Nanobody mutations against a DUF1027 domain-containing protein

Target, a DUF1027 domain-containing protein from the Terrabacteria group: MIIETEVGSFEIVKNYRDAFDITKFVERYVDVAFDRYTYIVGDMASDILRLRGFSQDPKGVNGYKKIPDYINESCNHNCPFYVLKRIKKEQVKV

Starting nanobody binder (both chains are numbered sequentially): QVQLQESGGGLVQPGGSLRLSCAASGLTSSIQLMGWFRQAPGKEREFVAMIAWNSPSTDYADSVKGRFTISRDNGKNTVYLQMDSLKPEDTAVYYCAASRRFSSAYRRPEKYDSWGQGTQVTVSS

Here is the predicted structure of the unmutated complex.
């Protein structure tokens, strides 16, 4: 599923327990924190949405292959979470 | 392009109910956000309600909270506005709007790409 927002275009890769709320995602999104990341994970481990960015480089310190370990450490008690993948679209001339 | 057609308006007594429908056609897969706005004579178009298309997010103007309910049927590309406990001040032309992009500024009419022609709601004693 593809979402189009004022902060970018994303594919919803995972939406565990219907965690994704587009309004709360956009409200929590901070461009200087997340624009450089291809993957964004949102979780509700403390009843407040937390966002974490992961890179497309699987070997990096914040590589996307670390997402499962992050979820296991952060989402105690099967907390709701989602994984978004940023989509780069060609700019359409207006 | 998305084309929008409202229906369900009419004349109703105070305290009555109406259900508005907004049928979308065309590039309906591009819809991310739907809203209802209204315009009374001599006033600017004002926000009534919004619903995100692929998320459970909704919001309402304070003047209609608890009386109006927005909902959607994505299989029919249709958004509904259930209006209960109607008051004379709800009298207006009601417009459906759609946007290809979600925006946190969804209360602003300029954030919407497509508009219906409107349906008249009249609440008169």
């Amino acid at each position: 599923m593809i979402i189009e927002t004022e902060v970018g275009s994303f594919e919803i890769v995972k939406n565990y327990r219907d965690a994704f709320d587009i309004t709360k995602f956009v409200e929590r999104y901070v461009d200087v924190a997340f624009d450089r990341y291809t993957y964004i994970v949102g979780d509700m481990a403390s009843d407040i949405l937390r966002l974490r960015g992961f890179s497309q480089d699987p070997k990096g310190v914040n590589g996307y292959k670390k997402i499962p370990d992050y979820i296991n450490e952060s989402c105690n008690h099967n907390c709701p979470f989602y994984v978004l993948k940023r989509i780069k679209k060609e700019q359409v001339k207006v | 392009q998305v084309q929008l057609q409202e229906s369900g308006g009419g004349l109703v007594q105070p305290g009555g109910s109406l259900r508005l429908s907004c049928a979308a056609s065309g590039l309906t897969s591009s819809i991310q956000l739907m809203g209802w706005f209204r315009q009374a004579p001599g006033k600017e178009r004002e926000f009534v309600a919004m619903i995100a298309w692929n998320s459970p997010s909704t919001d309402y103007a304070d003047s209609v909270k608890g009386r109006f309910t927005i909902s959607r049927d994505n299989g029919k590309n249709t958004v509904y506005l259930q209006m209960d406990s109607l008051k004379p001040e709800d009298t207006a032309v009601y417009y459906c709007a759609a946007s290809r992009r979600f925006s946190s500024a969804y209360r602003r009419p300029e954030k919407y790409d497509s508009w219906g022609q409107g349906t008249q709601v009249t609440v008169s004693s």

All structures and binding effects here are computed predictions, not laboratory measurements.

1. Q: How does a binder with Q to I at position 32 and F to K at position 102 fare against the reference (the best design so far, here the start)? A: It is predicted to fare far worse, with no reliable pose. In the reference, Q32 in CDR1 hydrogen-bonds to the backbone of target E4, and F102 in CDR3 rests against target T5, I22, T23 and V26. Isoleucine cannot make that bond, and charged lysine probably suits the largely nonpolar patch poorly.

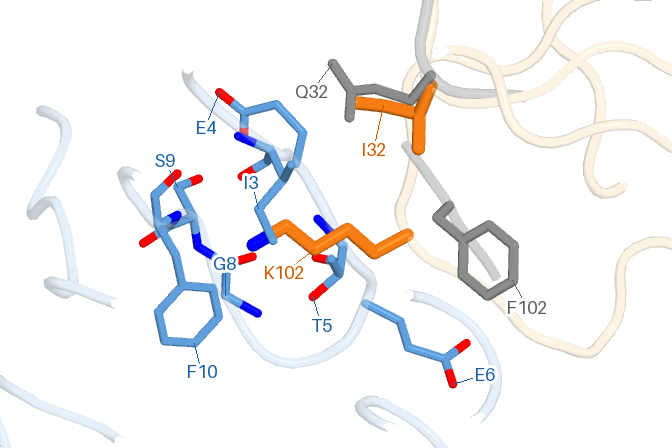
F to K at 102 and Q to I at 32, overlaid on the reference pose near target I3, E4, T5 and E6, with old side chains gray, new ones orange and target residues blue. Throughout, dashed lines are the polar contacts of just the one model drawn; only those that persist from model to model count as bonds in the text.

2. Q: Would you expect Q to L at position 32 and N to Y at position 54 to help the binder engage the target? A: Yes, the predicted gain is large. In CDR2, N54 touches only target M1, whereas Y54 also reaches I3, I12, F20 and I22 and forms a backbone hydrogen bond with I22. L32 still lies against target I3 and E4, without glutamine's hydrogen bond. An aromatic ring covering hydrophobic residues is a plausible cause, though the mutations come together. This mutant becomes the reference.

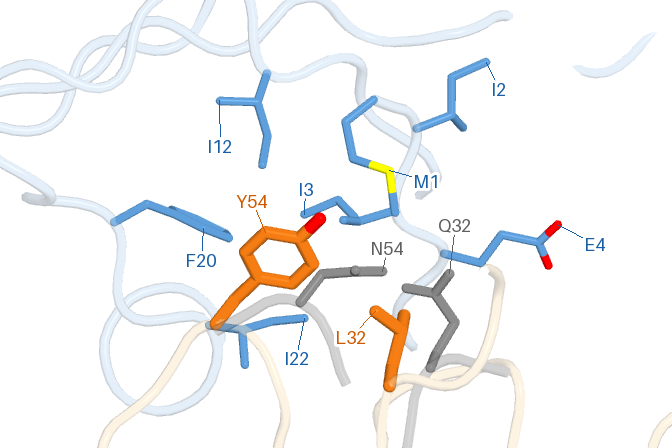
N to Y at 54 and Q to L at 32, with target M1, I3, E4, I12, F20 and I22.

3. Q: What happens to predicted affinity with L to Y at position 32 and Y to F at position 54? A: It falls sharply, and the placement is uncertain. Tyrosine may be too bulky where L32 meets target I3 and E4. Position 54 loses only a hydroxyl with no identified hydrogen bond, so its contacts offer little explanation.

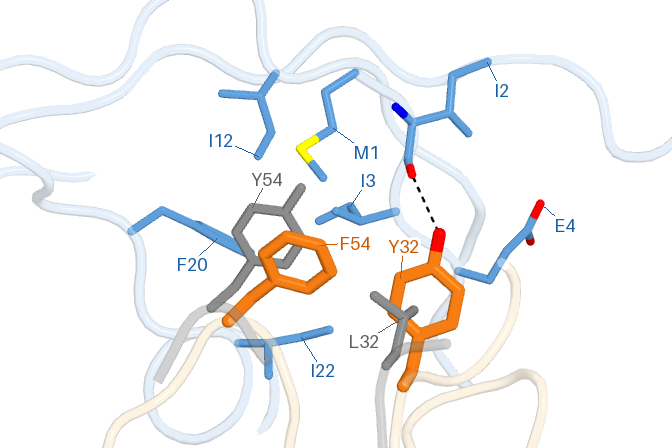
Y to F at 54 and L to Y at 32, with target M1, I3, E4, F20 and I22.

4. Q: How does the mutant with S to E at position 29, R to H at position 101 and S to D at position 104 compare? A: It fares far worse in the prediction, with no dependable pose. In the reference, S29 grazes target M1, R101 lies along target E4 and T5, and S104 hydrogen-bonds to target E6. Adding two acids and removing an arginine may cause repulsion from those glutamates.

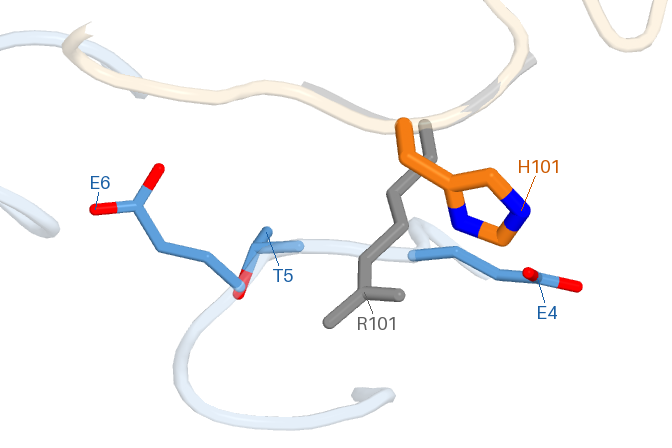
R to H at 101, overlaid on the reference pose beside target E4, T5 and E6.

5. Q: Should L to T at position 32 and S to G at position 55 help engagement? A: Yes, they are predicted to help. The smaller T32 touches target I22 instead of I3 and E4. S55's hydrogen bonds to target D21 and T23 give way to a backbone bond between G55 and target F20. Glycine's flexibility may let CDR2 settle closer, though either mutation could be responsible. Both enter the reference.

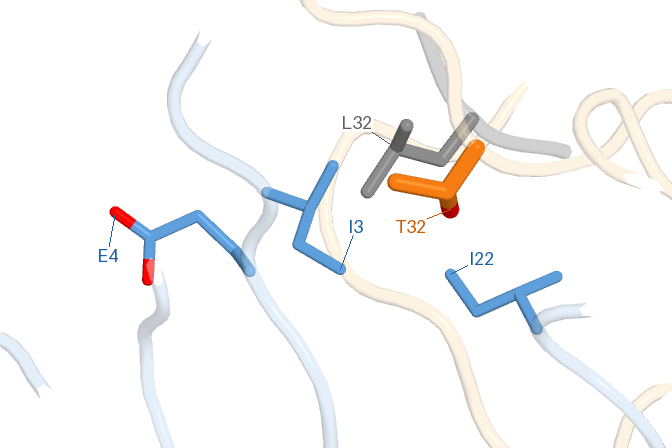
L to T at 32, with target I3, E4 and I22.

6. Q: How does predicted affinity respond to P to R at position 56, R to G at position 100 and S to K at position 104? A: It rises. P56 leans on target D21, whereas R56 and its neighbor S57 hydrogen-bond to D21 through their backbones; proline has no backbone NH to offer. K104 loses serine's side-chain bond to target E6, keeps the backbone bond and reaches target V26. Position 100 only brushes target E4 either way. Lysine and arginine may suit the nearby acids, though neither shows a salt bridge. All three mutations carry forward.

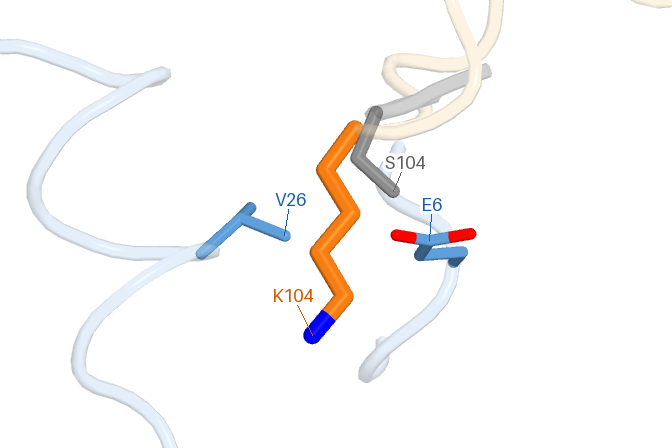
S to K at 104, with target E6 and V26.

7. Q: How does the binder fare with G to R at position 55 and Y to F at position 106? A: Far worse, by prediction, and no clear pose emerges. Y106 hardly contacts target T23, so suspicion falls on position 55, where a long arginine could disrupt glycine's close backbone approach to target F20.

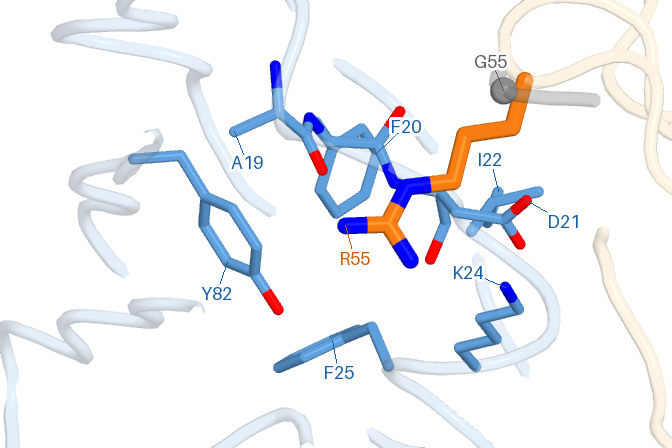
G to R at 55, overlaid on the reference pose near target F20, D21 and I22.

8. Q: Would you expect Y to N at position 54, R to P at position 56 and K to S at position 104 to help? A: No, they should hinder engagement greatly in the model. N54 keeps target F20 and I22 but loses M1, I3 and I12. With P56 back, the backbone bonds from binder positions 55 to 57 to target F20 and D21 disappear. S104 regains a side-chain bond to target E6 but gives up V26. Less hydrophobic cover and weaker backbone pairing may both contribute.

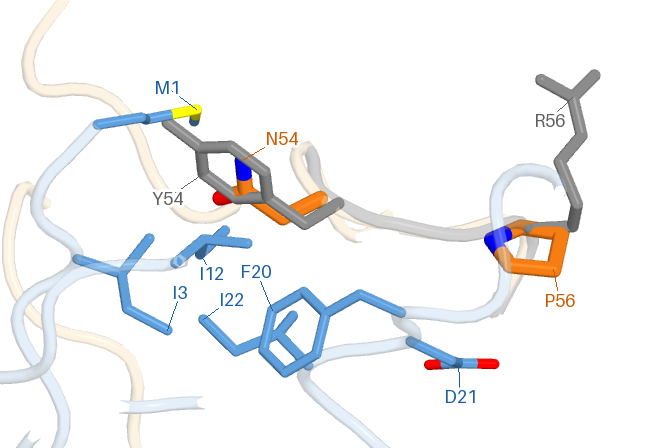
Y to N at 54 and R to P at 56, with target M1, I3, I12, F20, D21 and I22.

9. Q: What change in predicted affinity follows T to D at position 32 and R to N at position 56? A: It falls steeply. D32 still touches target I22 and N56 keeps the backbone bond to target D21, but Y54 loses target I12 and G55 its bond to target F20. An acid beside hydrophobic I22, or less positive charge near D21, may unsettle the loops.

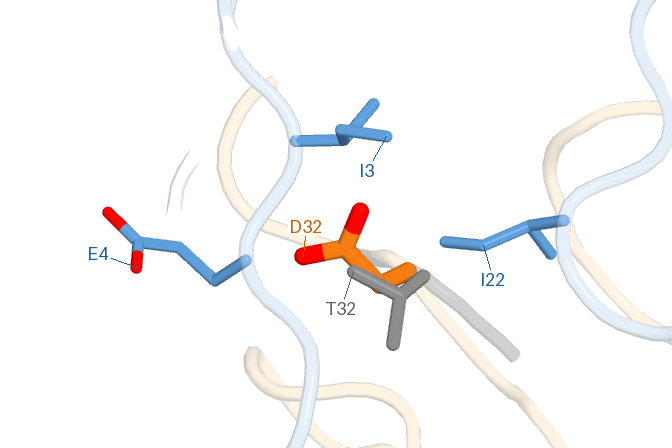
T to D at 32, with target I3, E4 and I22.

10. Q: How does the mutant with Y to F at position 54, G to S at position 55 and F to Y at position 102 fare? A: It is predicted to fare far worse and cannot be placed reliably. Small as these changes are, they affect both aromatic contacts around target I22 and the glycine bonded to target F20. A hydroxyl on F102's ring may fit poorly, but the cause is unresolved.

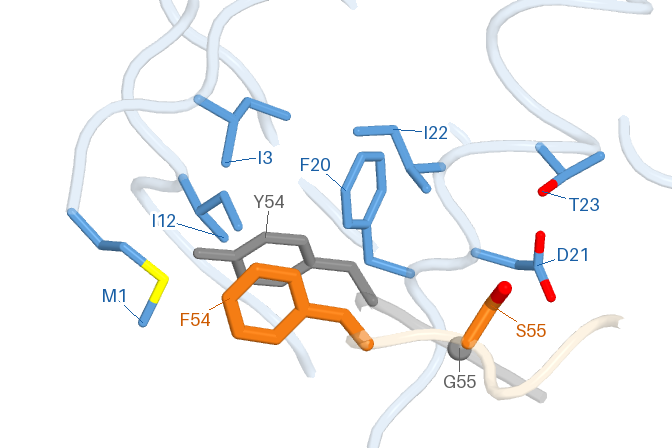
Y to F at 54 and G to S at 55, overlaid on the reference pose near target I3, I12, F20 and I22.

11. Q: Should Y to N at position 54 and F to V at position 102 improve engagement? A: No, a large loss is predicted, with no trustworthy pose. Both rings flanking target I22 are gone. Valine is hydrophobic, but probably too short to span target T5 to V26 as F102 does.

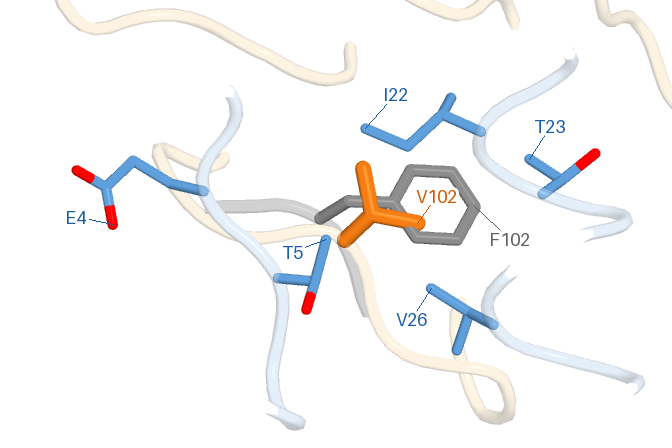
F to V at 102, with target E4, T5, I22, T23 and V26.

12. Q: Where does predicted affinity go with L to A at position 33, Y to N at position 54 and G to S at position 55? A: It drops far, leaving the pose undetermined. L33 has no lasting target contact, though it could support the binder's loops. Losing Y54's hydrophobic cover and G55's fit against target F20 seems the likelier cause.

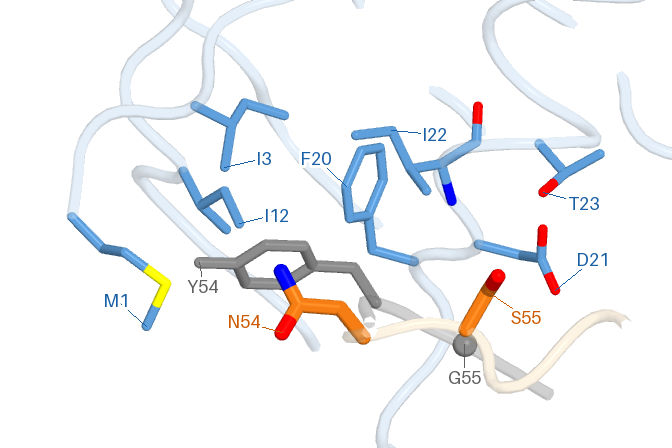
Y to N at 54 and G to S at 55, overlaid on the reference pose near target M1, I3, F20 and I22.

13. Q: How do T to K at position 32, R to N at position 101 and Y to S at position 106 compare with the reference? A: The prediction is far worse, without a convincing pose. Lysine brings bulk and charge where T32 touches target I22, and asparagine lacks R101's reach and charge along target E4, T5 and E6. Either could matter more than losing Y106's marginal contact.

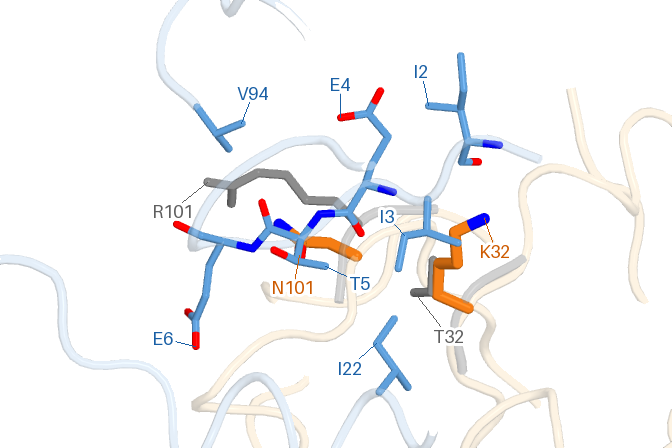
R to N at 101 and T to K at 32, overlaid on the reference pose near target E4, T5, E6 and I22.

14. Q: Would you expect F to M at position 102, S to D at position 103 and K to Y at position 104 to help? A: No, they should hinder modelled engagement severely, and no pose stands out. In the reference, all three positions hydrogen-bond to target E6. Aspartate in place of S103 may repel it, while the other mutations remove F102's ring and K104's charge.

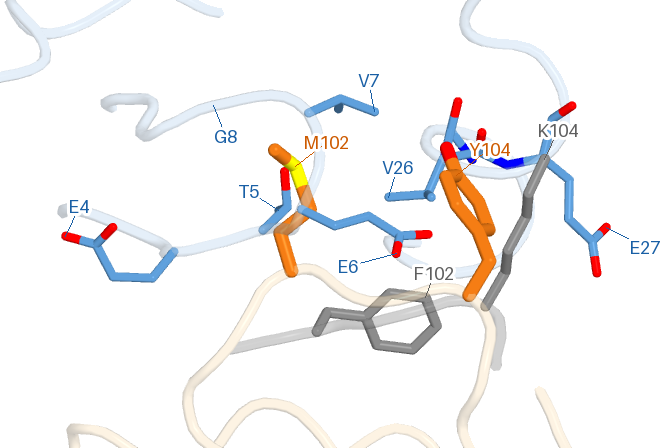
F to M at 102 and K to Y at 104, overlaid on the reference pose near target E4, T5, E6 and V26.

15. Q: How does predicted affinity change with T to V at position 32 and K to Q at position 104? A: It falls sharply, with an unreliable pose. Valine resembles T32 in shape and should suit target I22, while glutamine could keep K104's backbone bond to target E6. Lost charge may matter, but the contacts do not explain so large a drop.

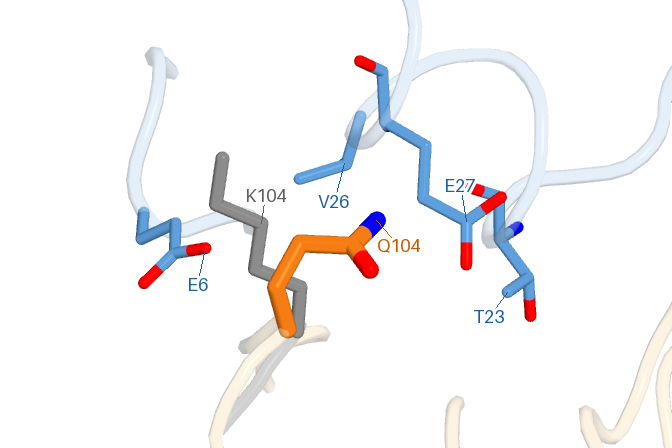
K to Q at 104, overlaid on the reference pose near target E6 and V26.

16. Q: How does the binder fare with R to L at position 101 and K to R at position 104? A: It is predicted to fare far worse, with no settled placement. Leucine removes a positive charge beside target E4 and E6. Arginine preserves K104's charge, though its broader tip might fit differently against target V26.

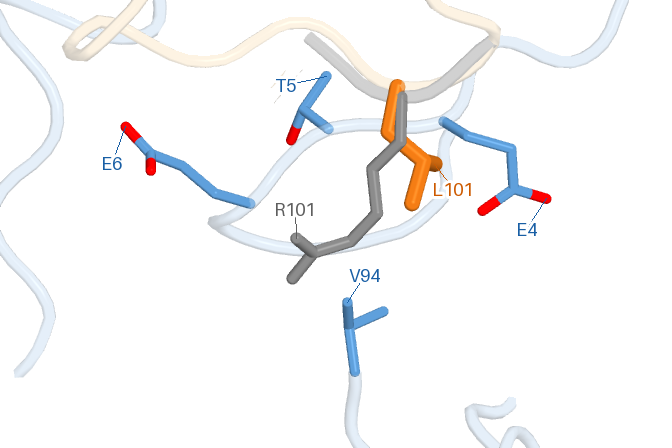
R to L at 101, overlaid on the reference pose beside target E4, T5 and E6.

17. Q: Should S to Y at position 57 and S to P at position 103 aid engagement? A: No, the model predicts a large setback and gives no firm pose. S57 hydrogen-bonds to target D21 and touches T23, while S103 hydrogen-bonds to target E6. Tyrosine may crowd the first site, and proline removes the hydroxyl at the second.

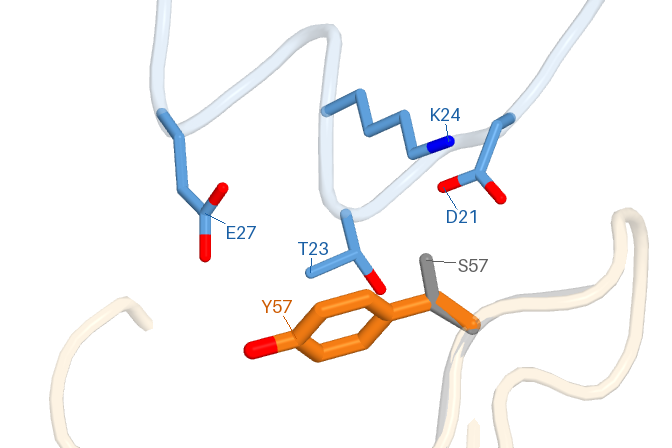
S to Y at 57, overlaid on the reference pose near target D21 and T23.

18. Q: What do A to I at position 52 and G to S at position 55 do to predicted affinity? A: It falls. I52 presses on target I22, which A52 only skims, but S55 loses glycine's bond to target F20 and has no stable contact. T32 also loses target I22, and Y54 loses I3 and I12 despite gaining a bond to I22's backbone. The added bulk may displace these neighbors.

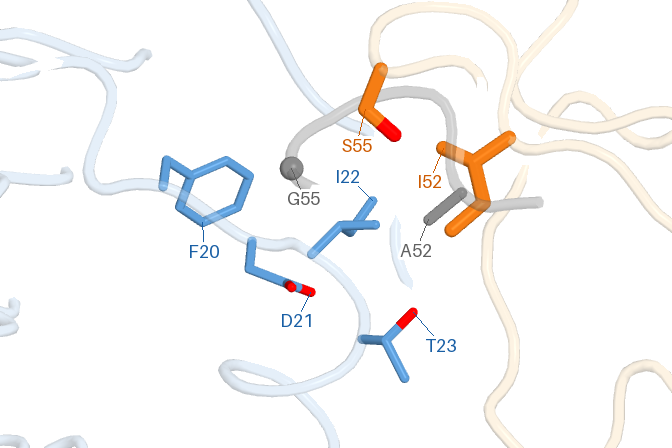
A to I at 52 and G to S at 55, with target F20, D21, I22 and T23.

19. Q: How does the mutant with G to L at position 55 and F to S at position 102 fare? A: Far worse, according to the model, which finds no credible pose. Leucine may obstruct G55's approach to target F20, and small, polar serine probably leaves F102's patch around target I22 and V26 uncovered.

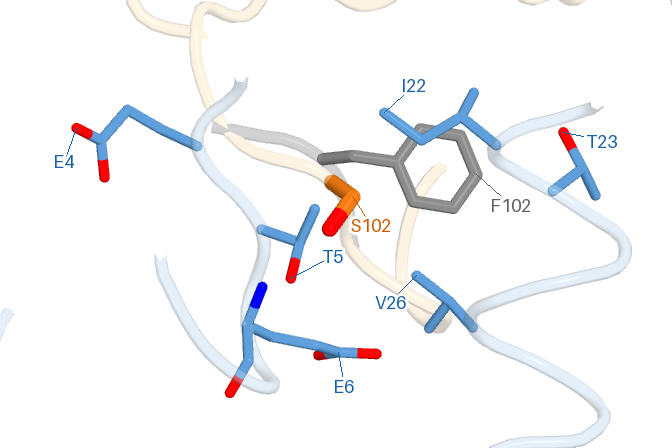
F to S at 102, overlaid on the reference pose near target T5, I22, T23 and V26.

The best design overall is mutant 6, with a confidently modelled interface and far better predicted binding than the start. It carries T32, Y54, G55, R56, G100 and K104.

Final sequence: QVQLQESGGGLVQPGGSLRLSCAASGLTSSITLMGWFRQAPGKEREFVAMIAWYGRSTDYADSVKGRFTISRDNGKNTVYLQMDSLKPEDTAVYYCAASGRFSKAYRRPEKYDSWGQGTQVTVSS

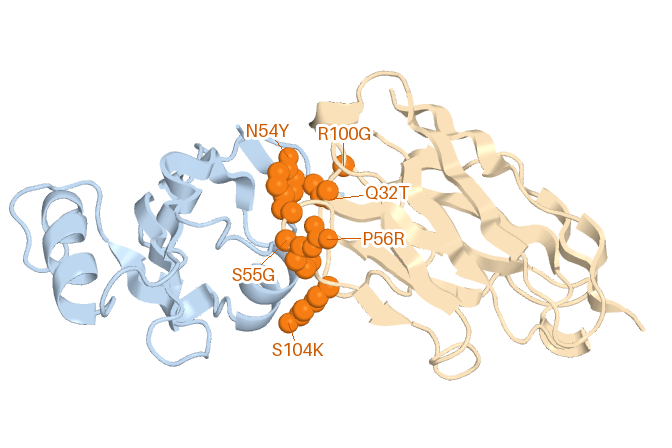
The final complex, with the target pale blue, the binder pale orange and side chains that differ from the start as orange spheres.

What does this target want from a binder? Since no mutation is tested alone, each preference is an inference. The predictions favor two aromatic side chains around target I22: binder Y54 over target M1, I3, I12 and F20, and binder F102 against target T5, T23 and V26. Small, uncharged T32 also touches I22.

They favor backbone hydrogen bonds on both sides of this patch. In CDR2, G55, R56 and S57 pair with target F20 and D21, which appears to suit glycine at 55 and a residue other than proline at 56. In CDR3, F102 and K104 bond to the target stretch from E4 to E6. Near the target's acids, the favored binder residues are positive (R56, R101 and K104) or small hydrogen-bond donors (S57 and S103).

The predictions argue against acids near target E4 and E6, charge or a bulky ring at binder position 32, added bulk at 52, 55 or 57, and replacing Y54 or F102, even with a similar ring.